Design review of a minibinder against a Cytophagales immunity protein 35 domain

The target was an immunity protein 35 domain-containing protein from Cytophagales, possibly just one domain of the full protein.

Target sequence: MLTQEQAQVIALTFITNLAQQANRQYVILEDKIIEKPYAWVFPFNTREYAETGNIRAMVLGTGPIVVNRQTGAALMAPPMPIQQYLAQYEAALSPNPNLSEE

Its site combined helical residues (Tyr49, Ile55, Arg56, Ile82, Gln83) with loop residues (Asp31, Lys32, Met58 to Gly61, Pro79 to Pro81). The binder was a helical miniprotein of 77 residues.

Starting binder: MSRKERRIVALYYRAEKSGNERLADRLADRLAKIAKKLSEEEMEELLAEAFAEAKEMAEGGLSDEEMEEEFEELLND

Predicted complex (target, then binder):
Amino acid sequence: MLTQEQAQVIALTFITNLAQQANRQYVILEDKIIEKPYAWVFPFNTREYAETGNIRAMVLGTGPIVVNRQTGAALMAPPMPIQQYLAQYEAALSPNPNLSEE
Amino acid sequence: MSRKERRIVALYYRAEKSGNERLADRLADRLAKIAKKLSEEEMEELLAEAFAEAKEMAEGGLSDEEMEEEFEELLND
């Protein structure tokens, strides 16, 4: 299983690619990192927003980077409350066969 | 979350995306005040709901003038 440090490298790589596409500078919000048994969650935003709190620098419409602790697979969560999304994410890791039937 | 707060955040997103810097500045000042009053979880919910509403505004073609009118209406309410 991945440590926070290992997962954070993956998340940094992910947001660096996003930053290049957006011509922005993104940083992980280290005081808001979430640990789950199945995933590490890395909220991020612009460096300016993280350092100054300037609302104009804040990026909307993004979600945190979720890194699978076993596989290292990374994705950006959709823009929804993170605990709600994590319930869906966890369910998808161990799909319920009864739900796939009607 | 109040409907007013959600609309303000949605308008901010739209103004930012459309490049309306003056309106975005005004909306950002209001959003900063809202953020000080909300818990982190409440703010997270507000941002998620407002993002969905902002996408609907974009699909509906809301003009800069319409955004300004709605913002002024919200402030005077």

All structures and binding outcomes here were predicted from modeled complexes, and none was measured. Mutations always refer to the binder, and the parent sequence means the best design up to that point.

The first design combined p.Tyr12Met, p.Glu40Gln and p.Phe51Trp. The starting binder had no reliable placement on the target, so the old residues had no assignable partners. Relative to this parent sequence, the predicted interaction was weaker. Placement remained uncertain, leaving no contacts to explain why.

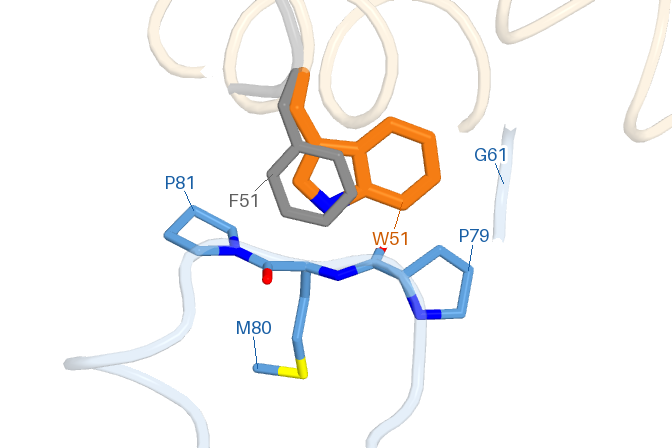
The p.Phe51Trp mutation near target Gly61 and Pro79 to Pro81, with the old binder overlaid on the new pose (old side chain gray, new orange, target blue). Only one of the repeated predictions is pictured each time, with dashes for its possible hydrogen bonds; the text counts only contacts that most of the models share.

Next came p.Glu44Leu and p.Phe51Tyr, both in helix 3 and likewise without known partners. Together they weakened predicted binding. The binder again found no settled position, so the cause was unclear.

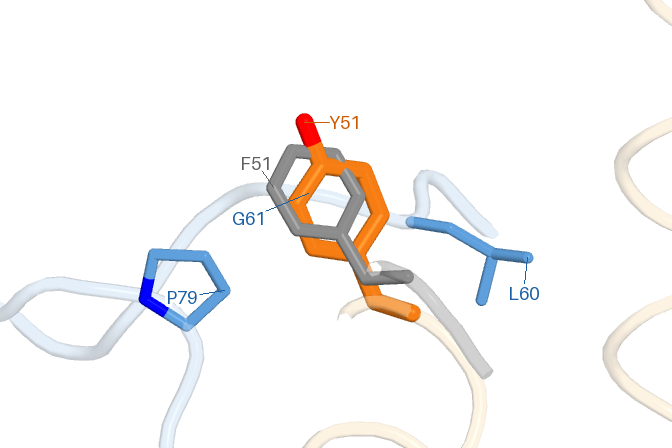
The p.Phe51Tyr mutation near target Leu60, Gly61 and Pro79.

Another design applied p.Tyr12Leu, p.Glu21Arg and p.Glu44Lys to the unplaced starting binder. It was predicted to be looser than the parent sequence. Two acidic side chains had become basic, but without a dependable complex the loss could not be tied to charge.

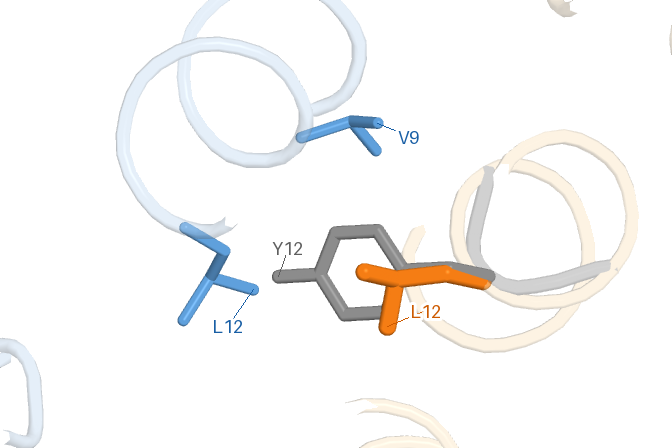
The p.Tyr12Leu mutation near the target's Val9 and Leu12, with the old binder overlaid on the new pose.

The pair p.Ala35Met, in helix 2, and p.Glu40Asp, in helix 3, also replaced residues with no established contacts. Versus the parent sequence, this variant was predicted to be the stronger binder, and it became the new parent. A credible pose emerged, with binder Met35 against target Ile55 and binder Asp40 in a salt bridge with target Lys32. Methionine's longer nonpolar reach and a well-placed carboxylate could each have helped.

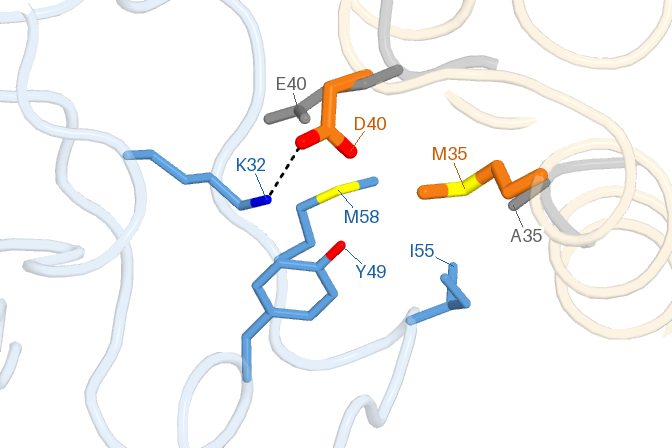
The p.Ala35Met and p.Glu40Asp mutations with target Lys32, Tyr49, Ile55 and Met58.

In that pose, binder Tyr13 rested on target Leu60, while binder Leu47 grazed Met58 and Leu60. Introducing p.Tyr13His and p.Leu47Asp made the predicted interaction weaker, and the pose became unreliable. A smaller, more polar ring and a charged group probably suited this hydrophobic loop poorly.

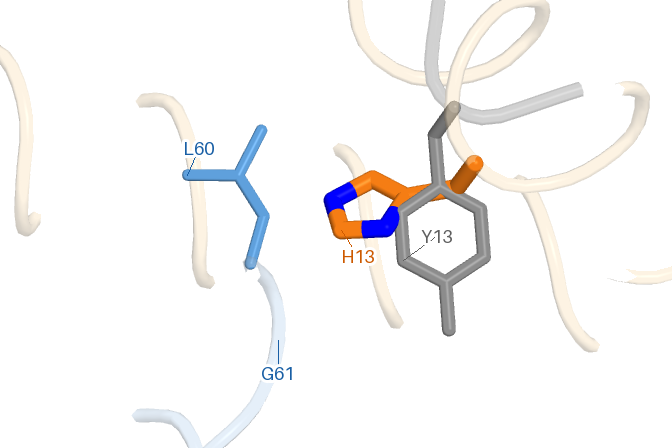
The p.Tyr13His mutation near target Leu60 and Gly61.

The mutations p.Ala24Ile, p.Glu44Trp and p.Glu45Trp enlarged residues that lightly touched target Arg56, Ile82 and Pro81, respectively. They weakened binding in the model, and no clear placement survived. Light contact may not have meant room for a branched side chain and two indole rings.

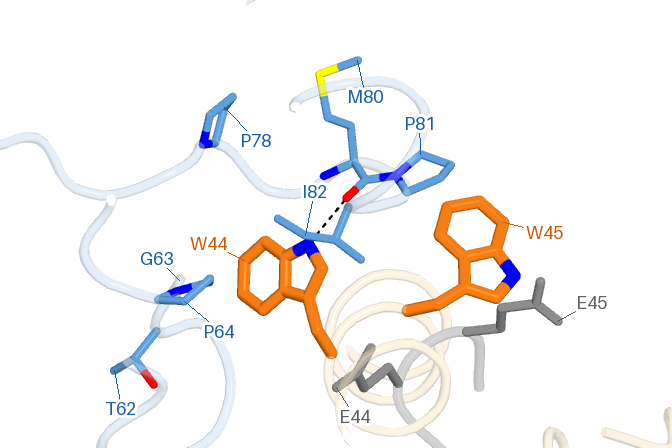
The p.Glu44Trp and p.Glu45Trp mutations near target Thr62 to Pro64, Pro78 and Met80 to Ile82.

The next design carried p.Tyr12Leu, p.Glu21Asp and p.Phe51Tyr. Binder Tyr12 had lain against target Ile55, Arg56 and Leu60 and hydrogen-bonded to the Ile55 backbone, Glu21 had paired with Arg56, and Phe51 had covered Gly61 and Pro79. The variant was predicted to be tighter, and all three mutations were kept. Leu12 only brushed Ile55 and Arg56, Asp21 retained the salt bridge, and Tyr51 extended its packing to Leu60. Binder Glu16 also settled against Arg56, and Leu47 against Met58. Closer seating may have outweighed the lost tyrosine contacts. Leu12 and Tyr51 had each appeared in poorer designs, so their value seemed to depend on context.

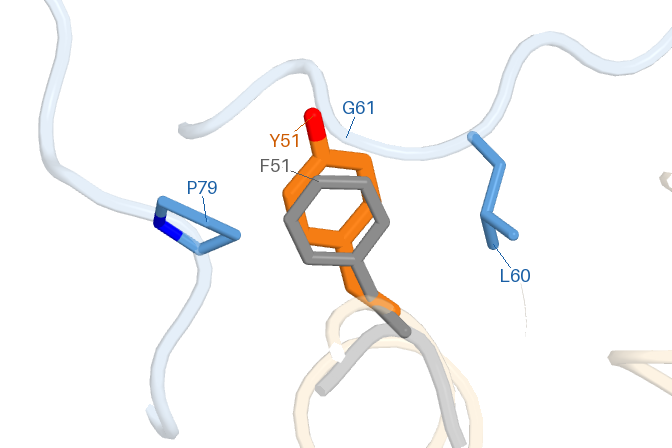
The p.Phe51Tyr mutation with target Leu60, Gly61 and Pro79.

Then came p.Glu16Ile, p.Ala24Gly and p.Glu44Tyr. Binder Glu16 and Ala24 both leaned on target Arg56, Glu16 with a salt bridge, while Glu44 lay along Pro81 and Ile82 and hydrogen-bonded to the Ile82 backbone. This variant was predicted to be much the weaker binder, with no trustworthy pose. It may have disturbed both ends of the site, and glycine could also have loosened helix 2.

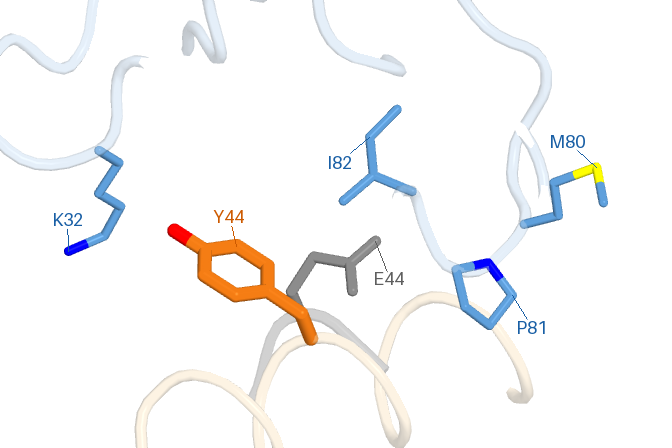
The p.Glu44Tyr mutation, overlaid on the earlier pose, near target Lys32 and Met80 to Ile82.

The set p.Asp21Ser, p.Met35Tyr and p.Glu44Thr altered the residues meeting target Arg56, Ile55 and the Pro81–Ile82 stretch, respectively. Relative to the parent sequence, the predicted interaction was far weaker and the placement uncertain. Serine could not form a salt bridge, tyrosine was bulkier than methionine, and threonine was probably too short to reach the Ile82 backbone.

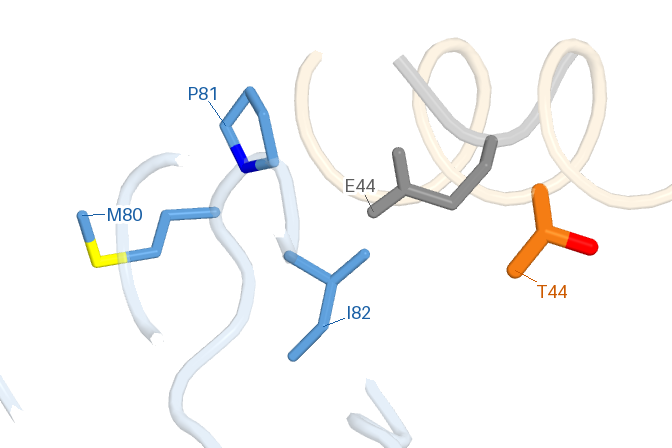
The p.Glu44Thr mutation, overlaid on the earlier pose, near target Met80, Pro81 and Ile82.

With p.Ala24Arg and p.Glu49Asp, the design changed a residue packed against target Arg56 and another that skimmed Pro81. The pair greatly weakened predicted binding and left the pose unresolved. A long, positive side chain beside Arg56 plausibly brought both crowding and repulsion.

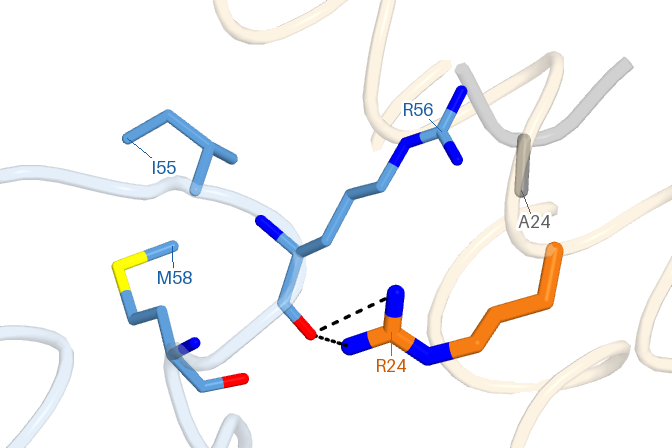
The p.Ala24Arg mutation near target Ile55, Arg56 and Met58.

The mutations p.Glu16Tyr and p.Met43Gln replaced a salt-bridge partner of target Arg56 and a residue in slight contact with target Tyr49. The result was predicted to be far looser, and it lacked a convincing pose. A rigid ring may have fitted against Arg56 less well than a flexible chain, though the polar Gln43 could have contributed.

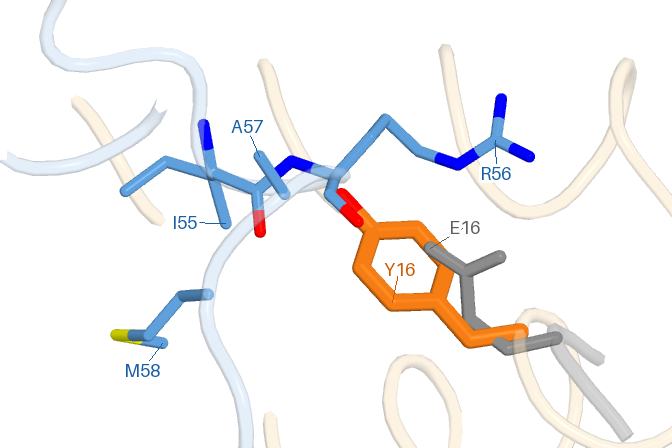
The p.Glu16Tyr mutation, overlaid on the earlier pose, near target Ile55 to Met58.

Another design paired p.Ala24Gln, facing target Arg56, with p.Met43Phe, at the fringe of target Tyr49. Versus the parent sequence, it was predicted to bind much more weakly, again without a firm placement. Glutamine was neutral, which suggested that size at position 24 mattered apart from charge, although Phe43 confounded the comparison.

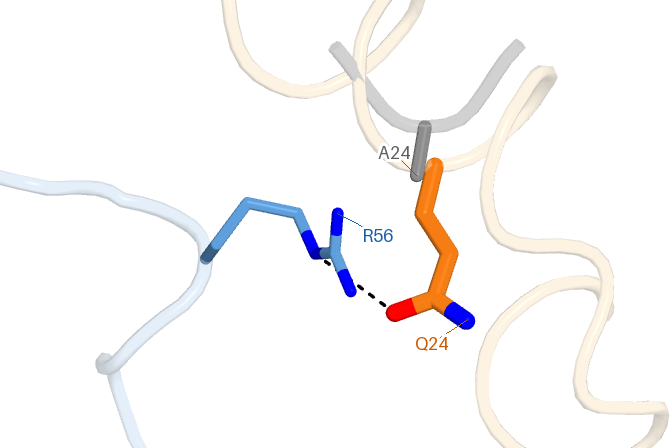
The p.Ala24Gln mutation near target Arg56.

The mutations p.Met1Ser, at the amino terminus, and p.Glu73Arg, in helix 4, involved residues with no persistent target contact. They made the predicted interaction far stronger and joined the parent sequence. Neither new residue engaged the target steadily, so contacts did not explain the gain. An effect on the binder's own fold or net charge was possible.

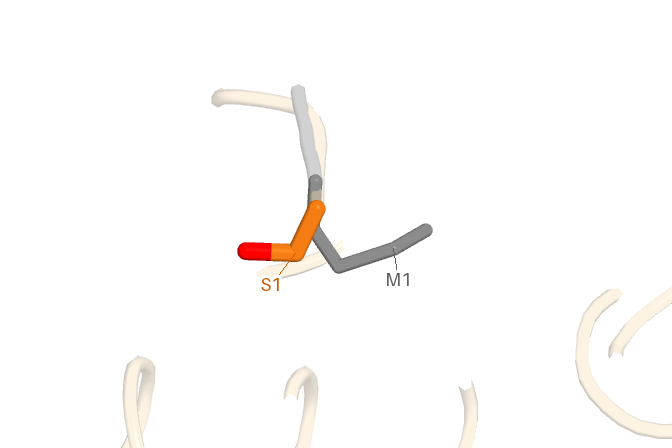
The p.Met1Ser mutation, with no target residue near enough to draw.

Next, p.Glu16Leu replaced the glutamate that packed and paired with target Arg56, and p.Tyr51Phe took the hydroxyl off the ring covering Leu60, Gly61 and Pro79. The combination sharply weakened predicted binding, and the pose was no longer dependable. Phe51 had earlier supported a pose without packing on Leu60, so reduced coverage there or a poor fit of branched leucine against Arg56 could have been responsible.

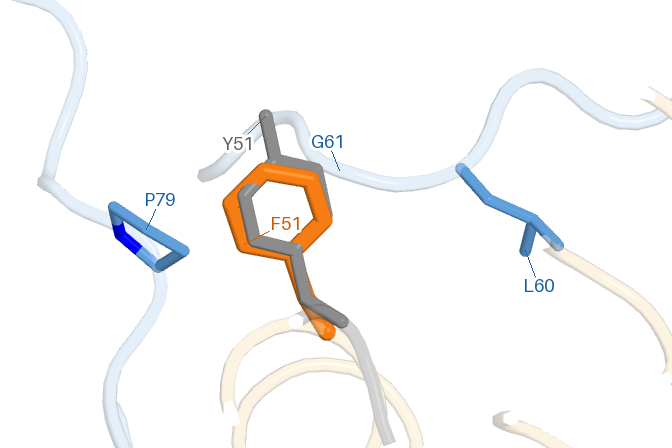
The p.Tyr51Phe mutation near target Leu60, Gly61 and Pro79.

A further design combined p.Glu16Met, p.Ser18Thr and p.Met43Ile. Binder Glu16 had its packing and salt bridge with target Arg56, Ser18 had no regular partner, and Met43 grazed Tyr49. This variant was predicted to be tighter and was carried forward. Met16 still lay against Arg56, Thr18 and Ile43 made no lasting contact, and binder Ala28 lost its packing on Arg56. The salt bridge from position 16 was therefore dispensable here, perhaps because methionine kept glutamate's flexible, unbranched shape while binder Asp21 supplied charge. The contacts gave no clear reason for the gain itself.

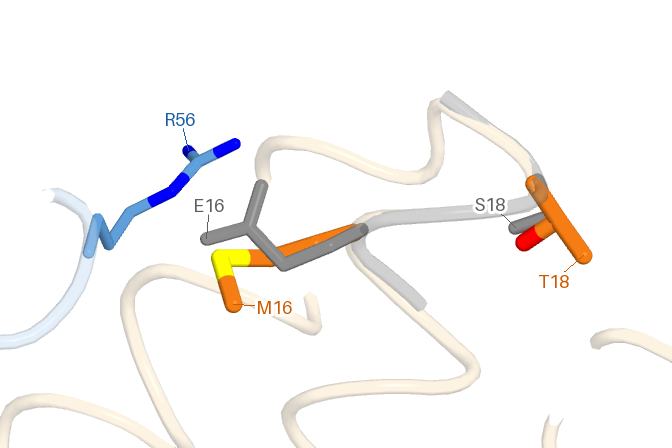
The p.Glu16Met and p.Ser18Thr mutations with target Arg56.

The mutations p.Leu12Asn, p.Met35Glu and p.Ala48Ser followed. Binder Leu12 had brushed target Ile55, Met35 had packed against it, and Ala48 had sat on Met80 and Pro81. Versus the parent sequence, the variant was predicted to be a far weaker binder, with no secure pose. Each mutation put a polar group against nonpolar surface, probably shedding water without gaining a bonding partner.

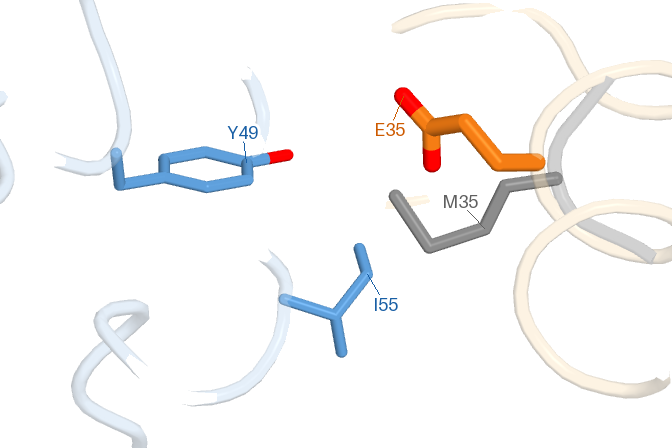
The p.Met35Glu mutation, overlaid on the earlier pose, near target Tyr49 and Ile55.

The pair p.Leu31Val and p.Glu49Arg changed a residue lightly touching target Ile55 and Met58 and one resting on Pro81. It made the predicted interaction far weaker, although a pose persisted. Val31 packed against Ile55, Arg49 stayed on Pro81, and Ala28 regained Arg56. However, binder Val9 left target Leu60, and Tyr13 lost its hydrogen bond to the Met58 backbone. Those losses suggested that helix 1 had shifted, at a cost that local packing did not repay.

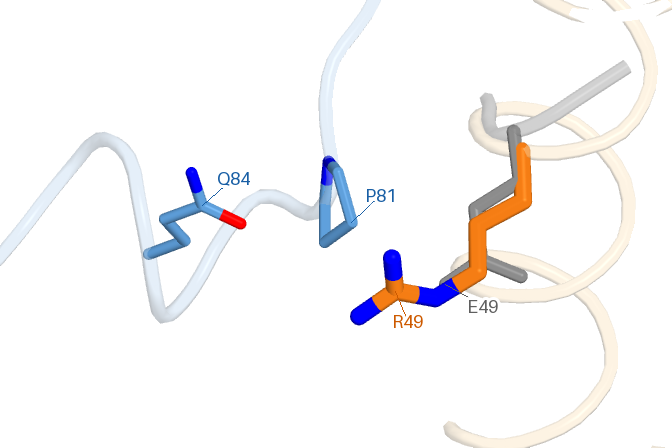
The p.Glu49Arg mutation with target Pro81 and Gln84.

The best design overall was the one that introduced Met16, Thr18 and Ile43, on top of Ser1, Leu12, Asp21, Met35, Asp40, Tyr51 and Arg73. It had a confidently modeled interface and was predicted to bind far better than the start.

Final binder: SSRKERRIVALLYRAMKTGNDRLADRLADRLAKIMKKLSDEEIEELLAEAYAEAKEMAEGGLSDEEMEEEFERLLND

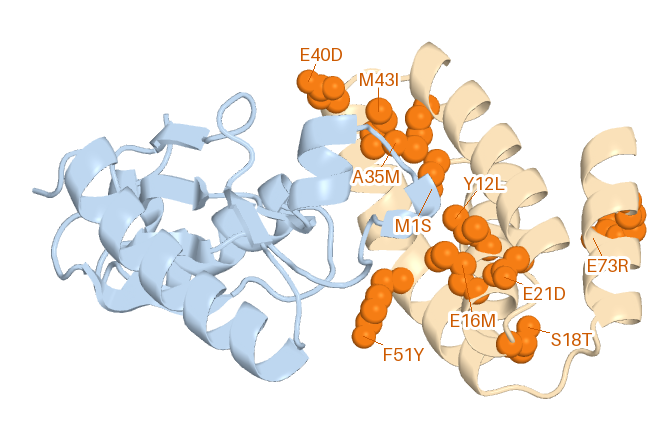
The final complex, with the target pale blue, the binder pale orange and side chains differing from the start as orange spheres.

The predictions favored nonpolar cover over the target's hydrophobic patches. Binder Val9, Tyr13, Leu47 and Tyr51 surrounded Leu60, with Tyr13 also bonding to the Met58 backbone and Tyr51 reaching Gly61 and Pro79. Binder Ala28 and flexible Met35 covered Ile55. The target's Met80–Ile82 stretch was served by small Ala48, by Glu49, and by Glu44 with its hydrogen bond to the Ile82 backbone. Around target Arg56, the models favored acidic Asp21 and Asp25, an unbranched residue at 16 and alanine at 24. Binder Asp40 was less certain, since it finished packed on target Lys32 without its earlier salt bridge and close to the like-charged target Asp31.

Because mutations always came in groups, these preferences remained inferences. The predictions disfavored designs that replaced Ala24 or Glu44, put branched or aromatic residues at 16, added polarity at 35, 47 or 48, or loosened helix 1 from the target's Met58–Leu60 loop.